# Lecture Notes: Mutating a Minibinder Against a 2-Oxoacid:Acceptor Oxidoreductase Subunit

The target is subunit C of the 2-oxoacid:acceptor oxidoreductase from *Desulfofervidus auxilii*, possibly a single domain of it.

Target sequence: MKTKTIIAGFGGQGVLFLGDLIAYCAMKEGKYVTWVPSYGPESRGGTCNCQVIYADTPIGSPAIVHPDILIVFNVPSLYKFLPRLKNKGILFYDSFLIKEPSLRKDIKVIEVPAFQLSKMGNMVMMGAFIAVTKQIKLRTVYETLEEKLTGAKAKFIPINKEAIEQGIKYVEQKKEV

Starting minibinder sequence, our first baseline: DREYAEFMNEMRQLFIEMSALIDKYAKTEEEIAAGVQVMAGQAKEIAEKFKGVLDVTVEVVLTGDGEYNQIIHFRKKN

Predicted structure:
């Protein structure tokens, strides 16, 4: 098993933390992982993005030419990366932040109004991600939050867990799983 | 596991802080490359700090047109 995911959006939308969380959870479940945050100025066609590969075998190249999964939180990122998404790949996009996008017909589309459902919209999207892919256990996610949000930040664990639950519930009620 | 969480938190924070500095002060491709070299050095220092505990490697690469990335390979040591 090998899963290649690109996550992209603006800085401040928690793109890097979402990618970090996915990567960490996969590592805790015994996978080989690459985690590649990237930045380029938007005036040059760049985005804030994170590329995550997790696999049962060693990963030779961290480069993602054709991701299996694309998660996007803004229009520039959607159109930058959508052409690279593999045939029958999965697109997650924030339907609150991205209105009426022009999409390919050969992919599975998961639209989630993530930042409408919670201020922690990146964690809503984490919930949608695990519910649809079924590749990372919810228990692993909760354990990871306890390990990563420590000290003064521990007070944010409940809102992150709540947002993840909202994402799971949303896609289950939409029968996207 | 706490060591891995600390490592990833430090690497993420380094990327955020260094990319903000590069974005603010580096005006030319050469200045961006210099900032990326500083980031690469600091990333290696963080990785060395955890090398005895984690199975990790790190690389920072300028990919062209002002874009750069931080490449982290990791697996939990058994």
């Amino acid at each position: 098993m090998k899963t290649k995911t690109i996550i992209a959006g603006f800085g401040g939308q928690g793109v890097l933390f979402l990618g970090d969380l996915i990567a960490y959870c996969a590592m805790k479940e015994g996978k080989y992982v690459t985690w590649v945050p990237s930045y380029g100025p938007e005036s040059r066609g760049g985005t804030c993005n994170c590329q995550v590969i997790y696999a049962d075998t060693p990963i030779g190249s961290p480069a993602i030419v054709h991701p299996d999964i694309l998660i996007v939180f803004n229009v520039p990122s959607l159109y930058k990366f959508l052409p690279r998404l593999k045939n029958k790949g999965i697109l997650f996009y924030d339907s609150f932040l991205i209105k009426e996008p022009s999409l390919r017909k050969d992919i599975k589309v998961i639209e989630v109004p993530a930042f409408q459902l919670s201020k922690m919209g990146n964690m809503v999207m984490m919930g949608a991600f695990i519910a649809v892919t079924k590749q990372i256990k919810l228990r692993t996610v909760y354990e990871t939050l306890e390990e990563k949000l420590t000290g003064a930040k521990a007070k944010f664990i409940p809102i992150n867990k709540e947002a993840i639950e909202q994402g799971i519930k949303y896609v289950e009620q939409k029968k996207e799983v | 596991d706490r060591e891995y969480a600390e490592f990833m938190n430090e690497m993420r924070q380094l990327f955020i802080e260094m990319s903000a500095l590069i974005d603010k002060y580096a005006k030319t491709e050469e200045e961006i490359a210099a900032g990326v070299q500083v980031m690469a050095g600091q990333a290696k220092e963080i990785a060395e700090k955890f090398k005895g505990v984690l199975d990790v490697t790190v690389e920072v690469v300028l990919t062209g047109d002002g874009e750069y990335n931080q490449i982290i390979h990791f697996r939990k040591k058994n």

Everything reported below, structures and outcomes alike, comes from a model's predictions; nothing has been measured in a laboratory.

## Glu29→Asp

Glu29 sits on the binder's second helix, where it forms a salt bridge with the target's Arg44, a helix residue. The mutation keeps the negative charge but shortens the side chain by one carbon.

Following Glu29→Asp, the complex with the target is predicted to be about equally stable, so the baseline stays. Asp29 has no lasting contact with the target, and the salt bridge is gone. Elsewhere, binder Ile16 now touches target Leu16, and binder Phe74 reaches target Tyr24. The likely reading is that the link to Arg44 contributes little.

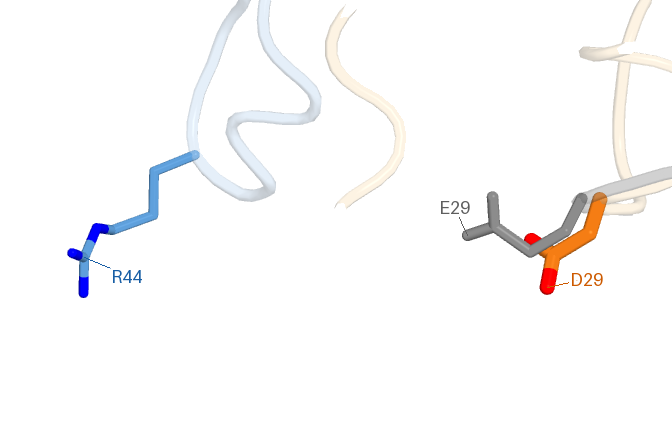
Close-up of Glu29→Asp with the target's Arg44; the old side chain is gray, the new one orange and the target's residues blue. Throughout, dashed lines are the polar contacts of just the one model drawn; the discussion ignores those that don't recur across predictions.

## Gln70→Ala

Gln70 lies on the binder's second strand, beside the target's strand residue Pro37. Its backbone hydrogen-bonds with the backbone of Pro37, and its side chain rests against the same residue. Alanine removes most of that side chain, including the polar amide.

Gln70→Ala yields a binder that, compared to the baseline, is predicted to grip the target about as firmly. The baseline is kept. Both the backbone pairing and the packing against Pro37 remain. The amide probably adds little here, since proline's side chain offers it no polar partner.

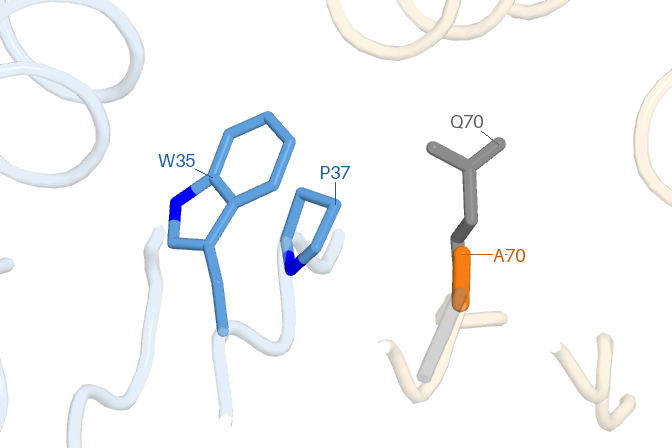
Close-up of Gln70→Ala with the target's Trp35 and Pro37.

## Phe15→Lys

Phe15 is on the binder's first helix. Its aromatic ring packs against the target's Leu16, Pro37, Ser38 and Tyr39, a mostly hydrophobic group. Lysine is long and flexible, and it carries a positive charge.

Mutant Phe15→Lys, scored against the target: a large predicted loss in affinity. The baseline does not change. The model no longer places this side chain with confidence, so its new contacts cannot be read. A charged group is probably a poor replacement for an aromatic ring among these neighbors.

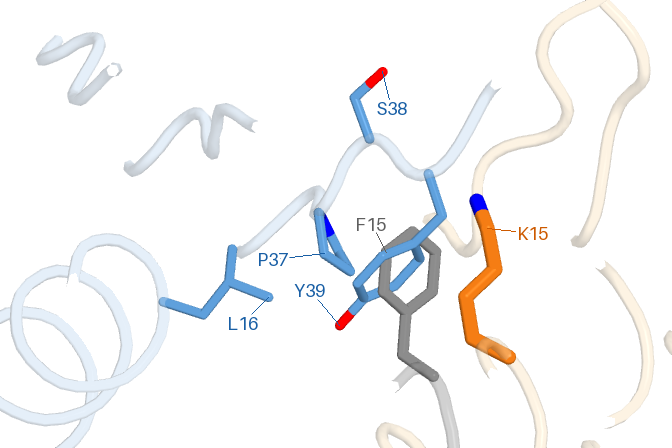
Close-up of Phe15→Lys with the target's Leu16, Pro37, Ser38 and Tyr39.

## Met8→Arg

Met8 is also on the first helix, two turns before Phe15. It packs against the target's Asp20 and Trp35. Arginine brings a positive charge and more bulk; Asp20 is negative, but the binder's Arg12 already forms a salt bridge with it.

Following Met8→Arg, the complex with the target is predicted to be far less stable, and the baseline stands. Again the model gives no reliable position for the new side chain. The likely cost is the loss of an uncharged, hydrophobic side chain next to Trp35; the nearby acid does not appear to make up for it.

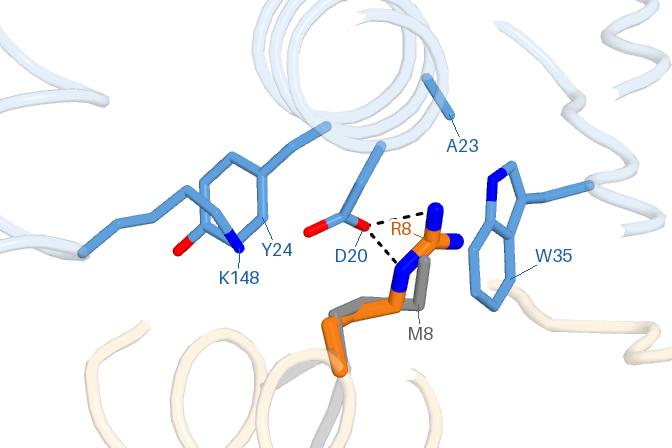
Close-up of Met8→Arg with the target's Asp20, Ala23, Tyr24, Trp35 and Lys148.

## Gln70→Met

We return to position 70, where the baseline still has glutamine, paired through its backbone with the target's Pro37 and packed against it. Methionine is similar in length but swaps the polar amide for a hydrophobic end.

Gln70→Met yields a binder predicted to grip the target more firmly than the baseline does. This mutant becomes the new baseline. Met70 keeps both contacts with Pro37, while binder Ile16 now touches target Leu16. A long hydrophobic side chain probably suits proline better than an amide does, and alanine may be too short to offer the same benefit.

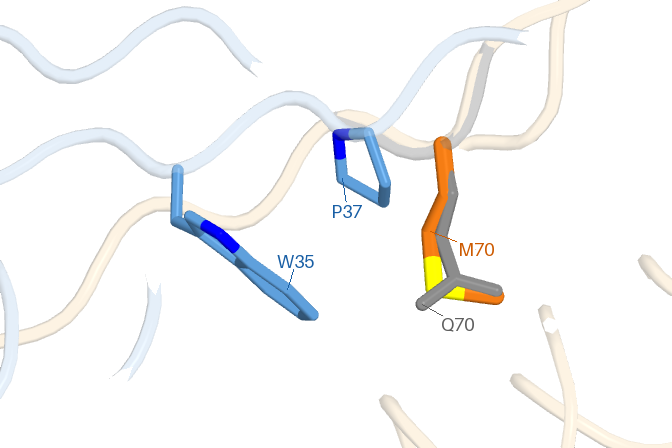
Close-up of Gln70→Met with the target's Trp35 and Pro37.

## Arg12→Ile

Arg12, on the first helix, packs against the target's Leu16, Phe17, Asp20 and Trp35. It also forms a salt bridge with Asp20, although the target's Lys148, of like charge, is close by. Isoleucine is hydrophobic and uncharged.

Mutant Arg12→Ile, scored against the target: a large predicted loss in affinity. The Met70 baseline stays. Ile12 still packs against Leu16, Asp20 and Trp35, but contact with Phe17 and the salt bridge are both lost. Leaving Asp20 without its charged partner is the likely penalty.

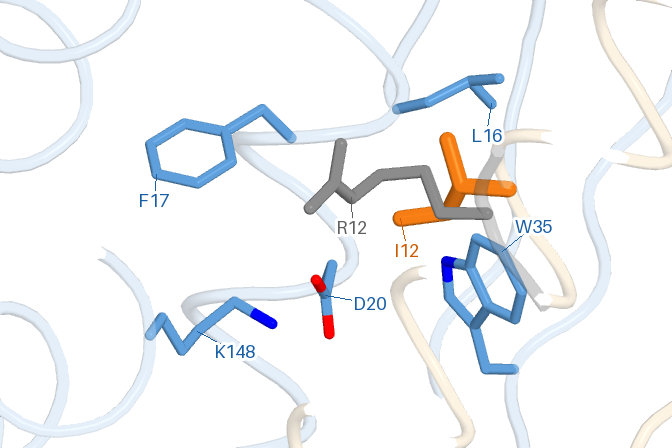
Close-up of Arg12→Ile with the target's Leu16, Phe17, Asp20, Trp35 and Lys148.

## Arg12→Gly

The same arginine is now replaced by glycine, which has no side chain at all. Both the packing and the salt bridge with the target's Asp20 are at stake.

Following Arg12→Gly, the complex with the target is predicted to be far less stable, and the baseline is unchanged. Only a faint contact with the target's Trp35 survives. The loss of the charged pair, common to both mutants at this position, is again a likely cause, here joined by the loss of nearly all the packing.

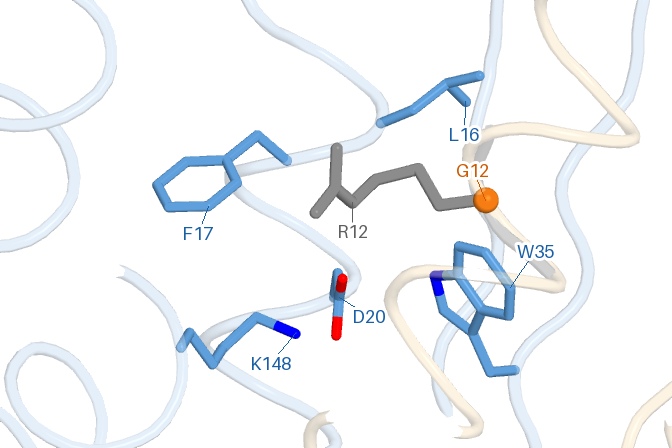
Close-up of Arg12→Gly with the target's Leu16, Phe17, Asp20, Trp35 and Lys148.

## Met70→Glu

The baseline's Met70 pairs through its backbone with the target's Pro37 and packs against it. Glutamate is also a fairly long side chain, but it is negatively charged.

Met70→Glu yields a binder that, compared to the baseline, is predicted to grip the target less firmly. Met70 is retained. The listed contacts with Pro37 are the same as before, so they do not explain the drop. Chemistry suggests that a charge is less at ease than a hydrophobic group against proline.

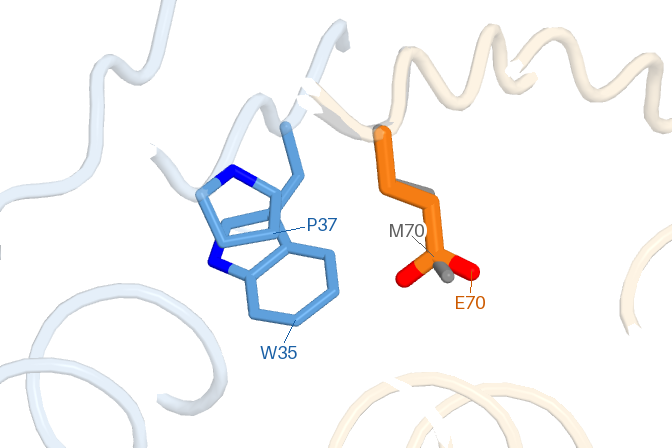
Close-up of Met70→Glu with the target's Trp35 and Pro37.

## His73→Trp

His73 is on the second strand, packed against the target's Thr34, a strand residue, and Pro62, a loop residue. Tryptophan is much larger and can cover more surface.

Mutant His73→Trp, scored against the target: essentially no predicted change in affinity. The baseline stays. Trp73 keeps both original contacts and adds the target's Ile59, Gly60 and Ser61. Extra contact area alone does not seem to be what this position lacks.

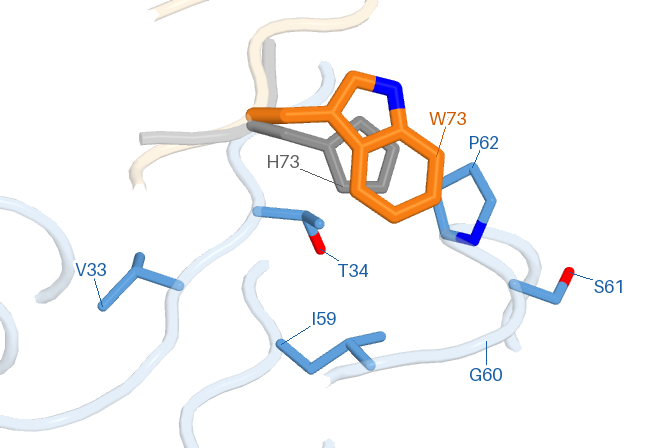
Close-up of His73→Trp with the target's Val33, Thr34, Ile59, Gly60, Ser61 and Pro62.

## His73→Asn

The baseline still has His73 against the target's Thr34 and Pro62. Asparagine goes the other way from tryptophan: it is smaller than histidine, uncharged and polar.

Following His73→Asn, the complex with the target is predicted to be far more stable, and this mutant becomes the baseline. Asn73 gives up the packing and gains a hydrogen bond to Thr34. Binder Lys76 also now packs against target Met27 and Lys28. A compact polar group that can pair with threonine's hydroxyl is a plausible reason for the gain.

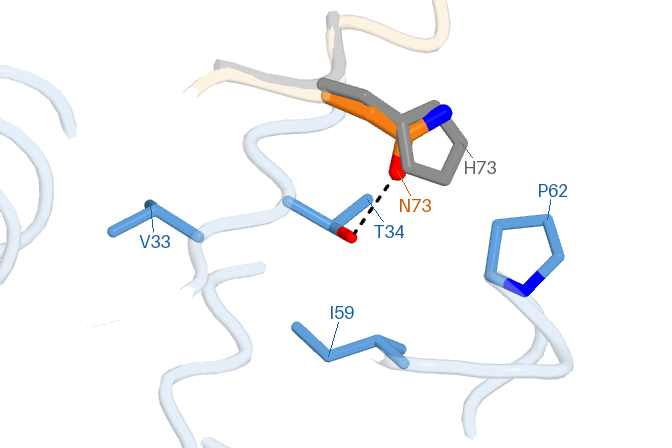
Close-up of His73→Asn with the target's Val33, Thr34, Ile59 and Pro62.

## Asn69→Gln

Asn69, on the second strand, packs against the target's Val36 and hydrogen-bonds to Ser38. Glutamine carries the same amide on a side chain one carbon longer.

Asn69→Gln yields a binder predicted to grip the target about as firmly as the baseline, which therefore stays. Gln69 keeps both contacts and adds packing against Ser38, while binder Lys76 loses its contact with target Lys28. With the amide preserved, the extra length seems to matter little.

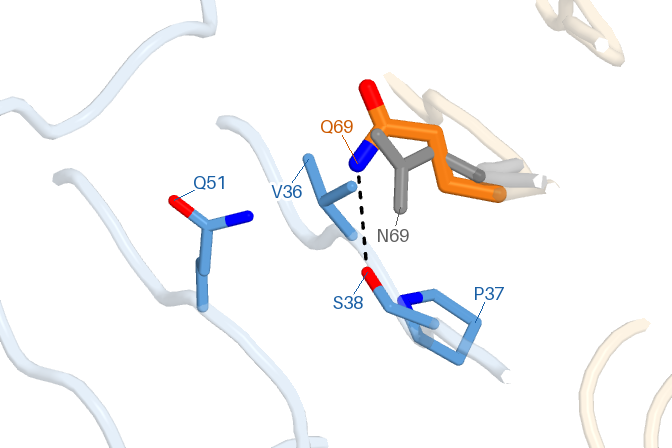
Close-up of Asn69→Gln with the target's Val36, Pro37, Ser38 and Gln51.

## Phe74→Val

Phe74, on the second strand, packs against the target's Ala23, Met27 and Val33, and its backbone pairs with that of Val33. Valine is hydrophobic too, but much smaller.

Mutant Phe74→Val, scored against the target: a large predicted loss in affinity. The baseline remains. Val74 makes only slight contact with Val33, and the hydrogen bond between binder Asn73 and target Thr34 disappears as well. Valine is probably too small to fill the space the aromatic ring occupied.

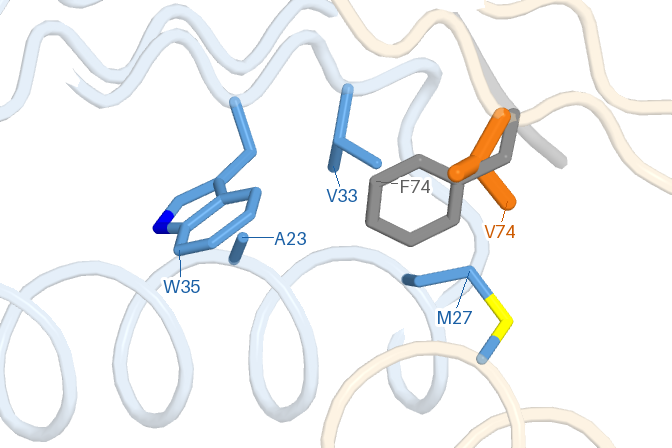
Close-up of Phe74→Val with the target's Ala23, Met27, Val33 and Trp35.

## Leu54→Glu

Leu54 is on the binder's first strand and only grazes the target's Met27. Glutamate replaces a hydrophobic side chain with a charged one.

Following Leu54→Glu, the complex with the target is predicted to be far less stable, so Leu54 stays in the baseline. Glu54 has no lasting contact with the target. Binder Asn73 loses its hydrogen bond to Thr34, and binder Phe74 its contact with Ala23. The direct contact was too slight to explain so large a drop; a charge may simply be unwelcome in this hydrophobic neighborhood.

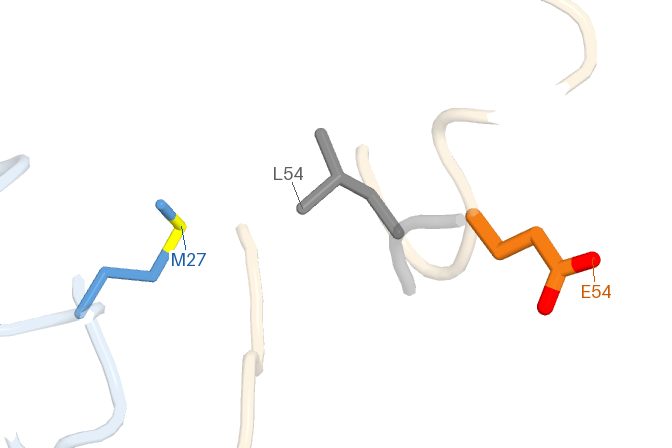
Close-up of Leu54→Glu with the target's Met27.

## Ile71→Thr

Ile71, on the second strand, packs against the target's Val36 and Pro62. Threonine is also branched, but it is smaller and carries a polar hydroxyl.

Ile71→Thr yields a binder that, compared to the baseline, is predicted to grip the target less firmly. The baseline is kept. Thr71 touches the same two residues, and the changes elsewhere are mixed, so the contacts do not settle the matter. Reduced hydrophobicity beside valine and proline is a reasonable guess.

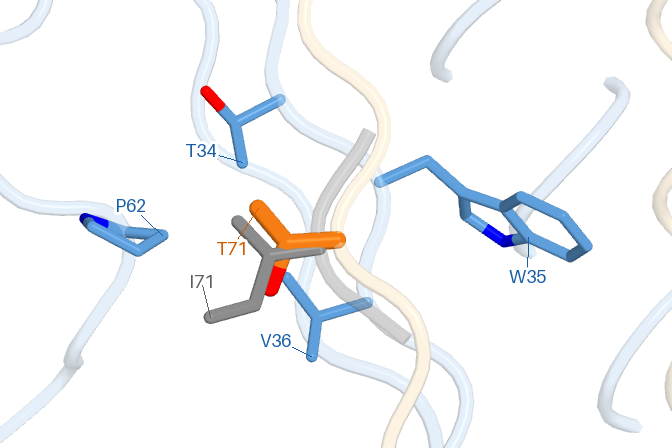
Close-up of Ile71→Thr with the target's Thr34, Trp35, Val36 and Pro62.

## Ile71→Phe

At the same position, phenylalanine keeps the hydrophobic character but is larger, with a flat aromatic ring in place of a branched chain.

Mutant Ile71→Phe, scored against the target: a predicted loss in affinity. Ile71 stays. Phe71 still packs against the target's Val36 and Pro62; the only listed loss is binder Lys76 against target Lys28. The contacts explain little, though the ring may be too bulky for this site.

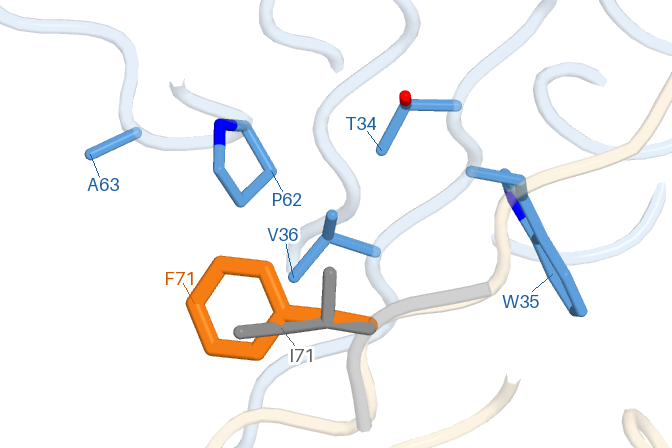
Close-up of Ile71→Phe with the target's Thr34, Trp35, Val36, Pro62 and Ala63.

## Tyr4→Arg

Tyr4, near the start of the first helix, packs against the target's helix residues Tyr24 and Met27. Arginine is long enough to reach the same neighbors but replaces the aromatic ring with a positive charge.

Following Tyr4→Arg, the complex with the target is predicted to be more stable, and the mutant becomes the baseline. Arg4 still packs against Tyr24 and Met27. Elsewhere, binder Arg2 now touches target Glu147, and binder Leu54 packs against Met27. A positive charge can sit favorably against an aromatic ring such as Tyr24's, which may account for part of the gain.

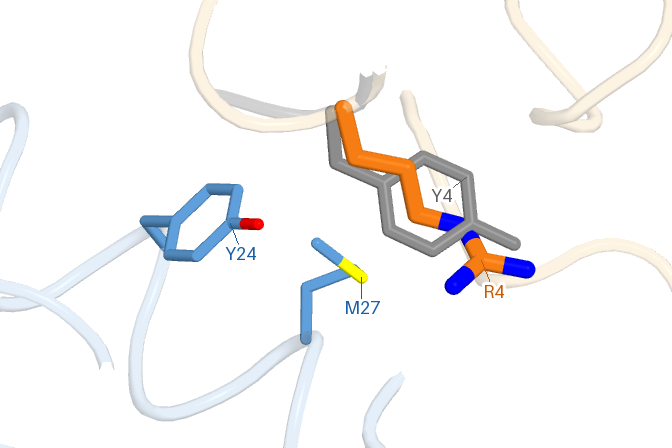
Close-up of Tyr4→Arg with the target's Tyr24 and Met27.

## The Overall Best Design

The last baseline is the overall best: Tyr4→Arg + Gln70→Met + His73→Asn. It is predicted to bind far better than the starting design.

Final sequence: DRERAEFMNEMRQLFIEMSALIDKYAKTEEEIAAGVQVMAGQAKEIAEKFKGVLDVTVEVVLTGDGEYNMIINFRKKN

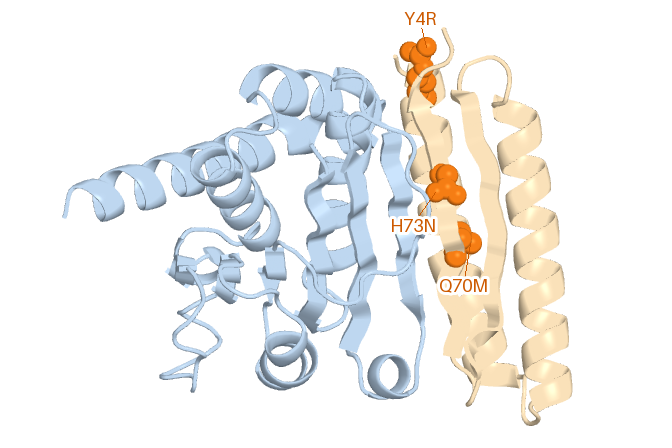
The whole final complex, with the target pale blue, the binder pale orange and the side chains that differ from the start shown as orange spheres.

## What This Target Wants from a Binder

The predictions favor a first helix that combines hydrophobic side chains with one well-placed positive charge. Phe15 meets the target's Leu16, Pro37 and Tyr39, and Met8 meets Trp35; a positively charged replacement at either is predicted to be very costly. Arg12 should stay, because neither a hydrophobic residue nor glycine replaces its salt bridge with Asp20. At position 4, arginine is favored over tyrosine.

On the second strand, the predictions favor a large aromatic at 74, isoleucine at 71 and a long hydrophobic side chain at 70, where glutamate does worse than methionine. Position 73 prefers small, polar asparagine, facing Thr34, to histidine or the much bulkier tryptophan. Position 69 accepts either amide.

Leu54 shows that a residue with little target contact can still matter: a negative charge there is predicted to be very harmful. The salt bridge from Glu29 to Arg44, by contrast, looks dispensable. The broader lesson is to match the chemistry of each neighbor before adding size or charge.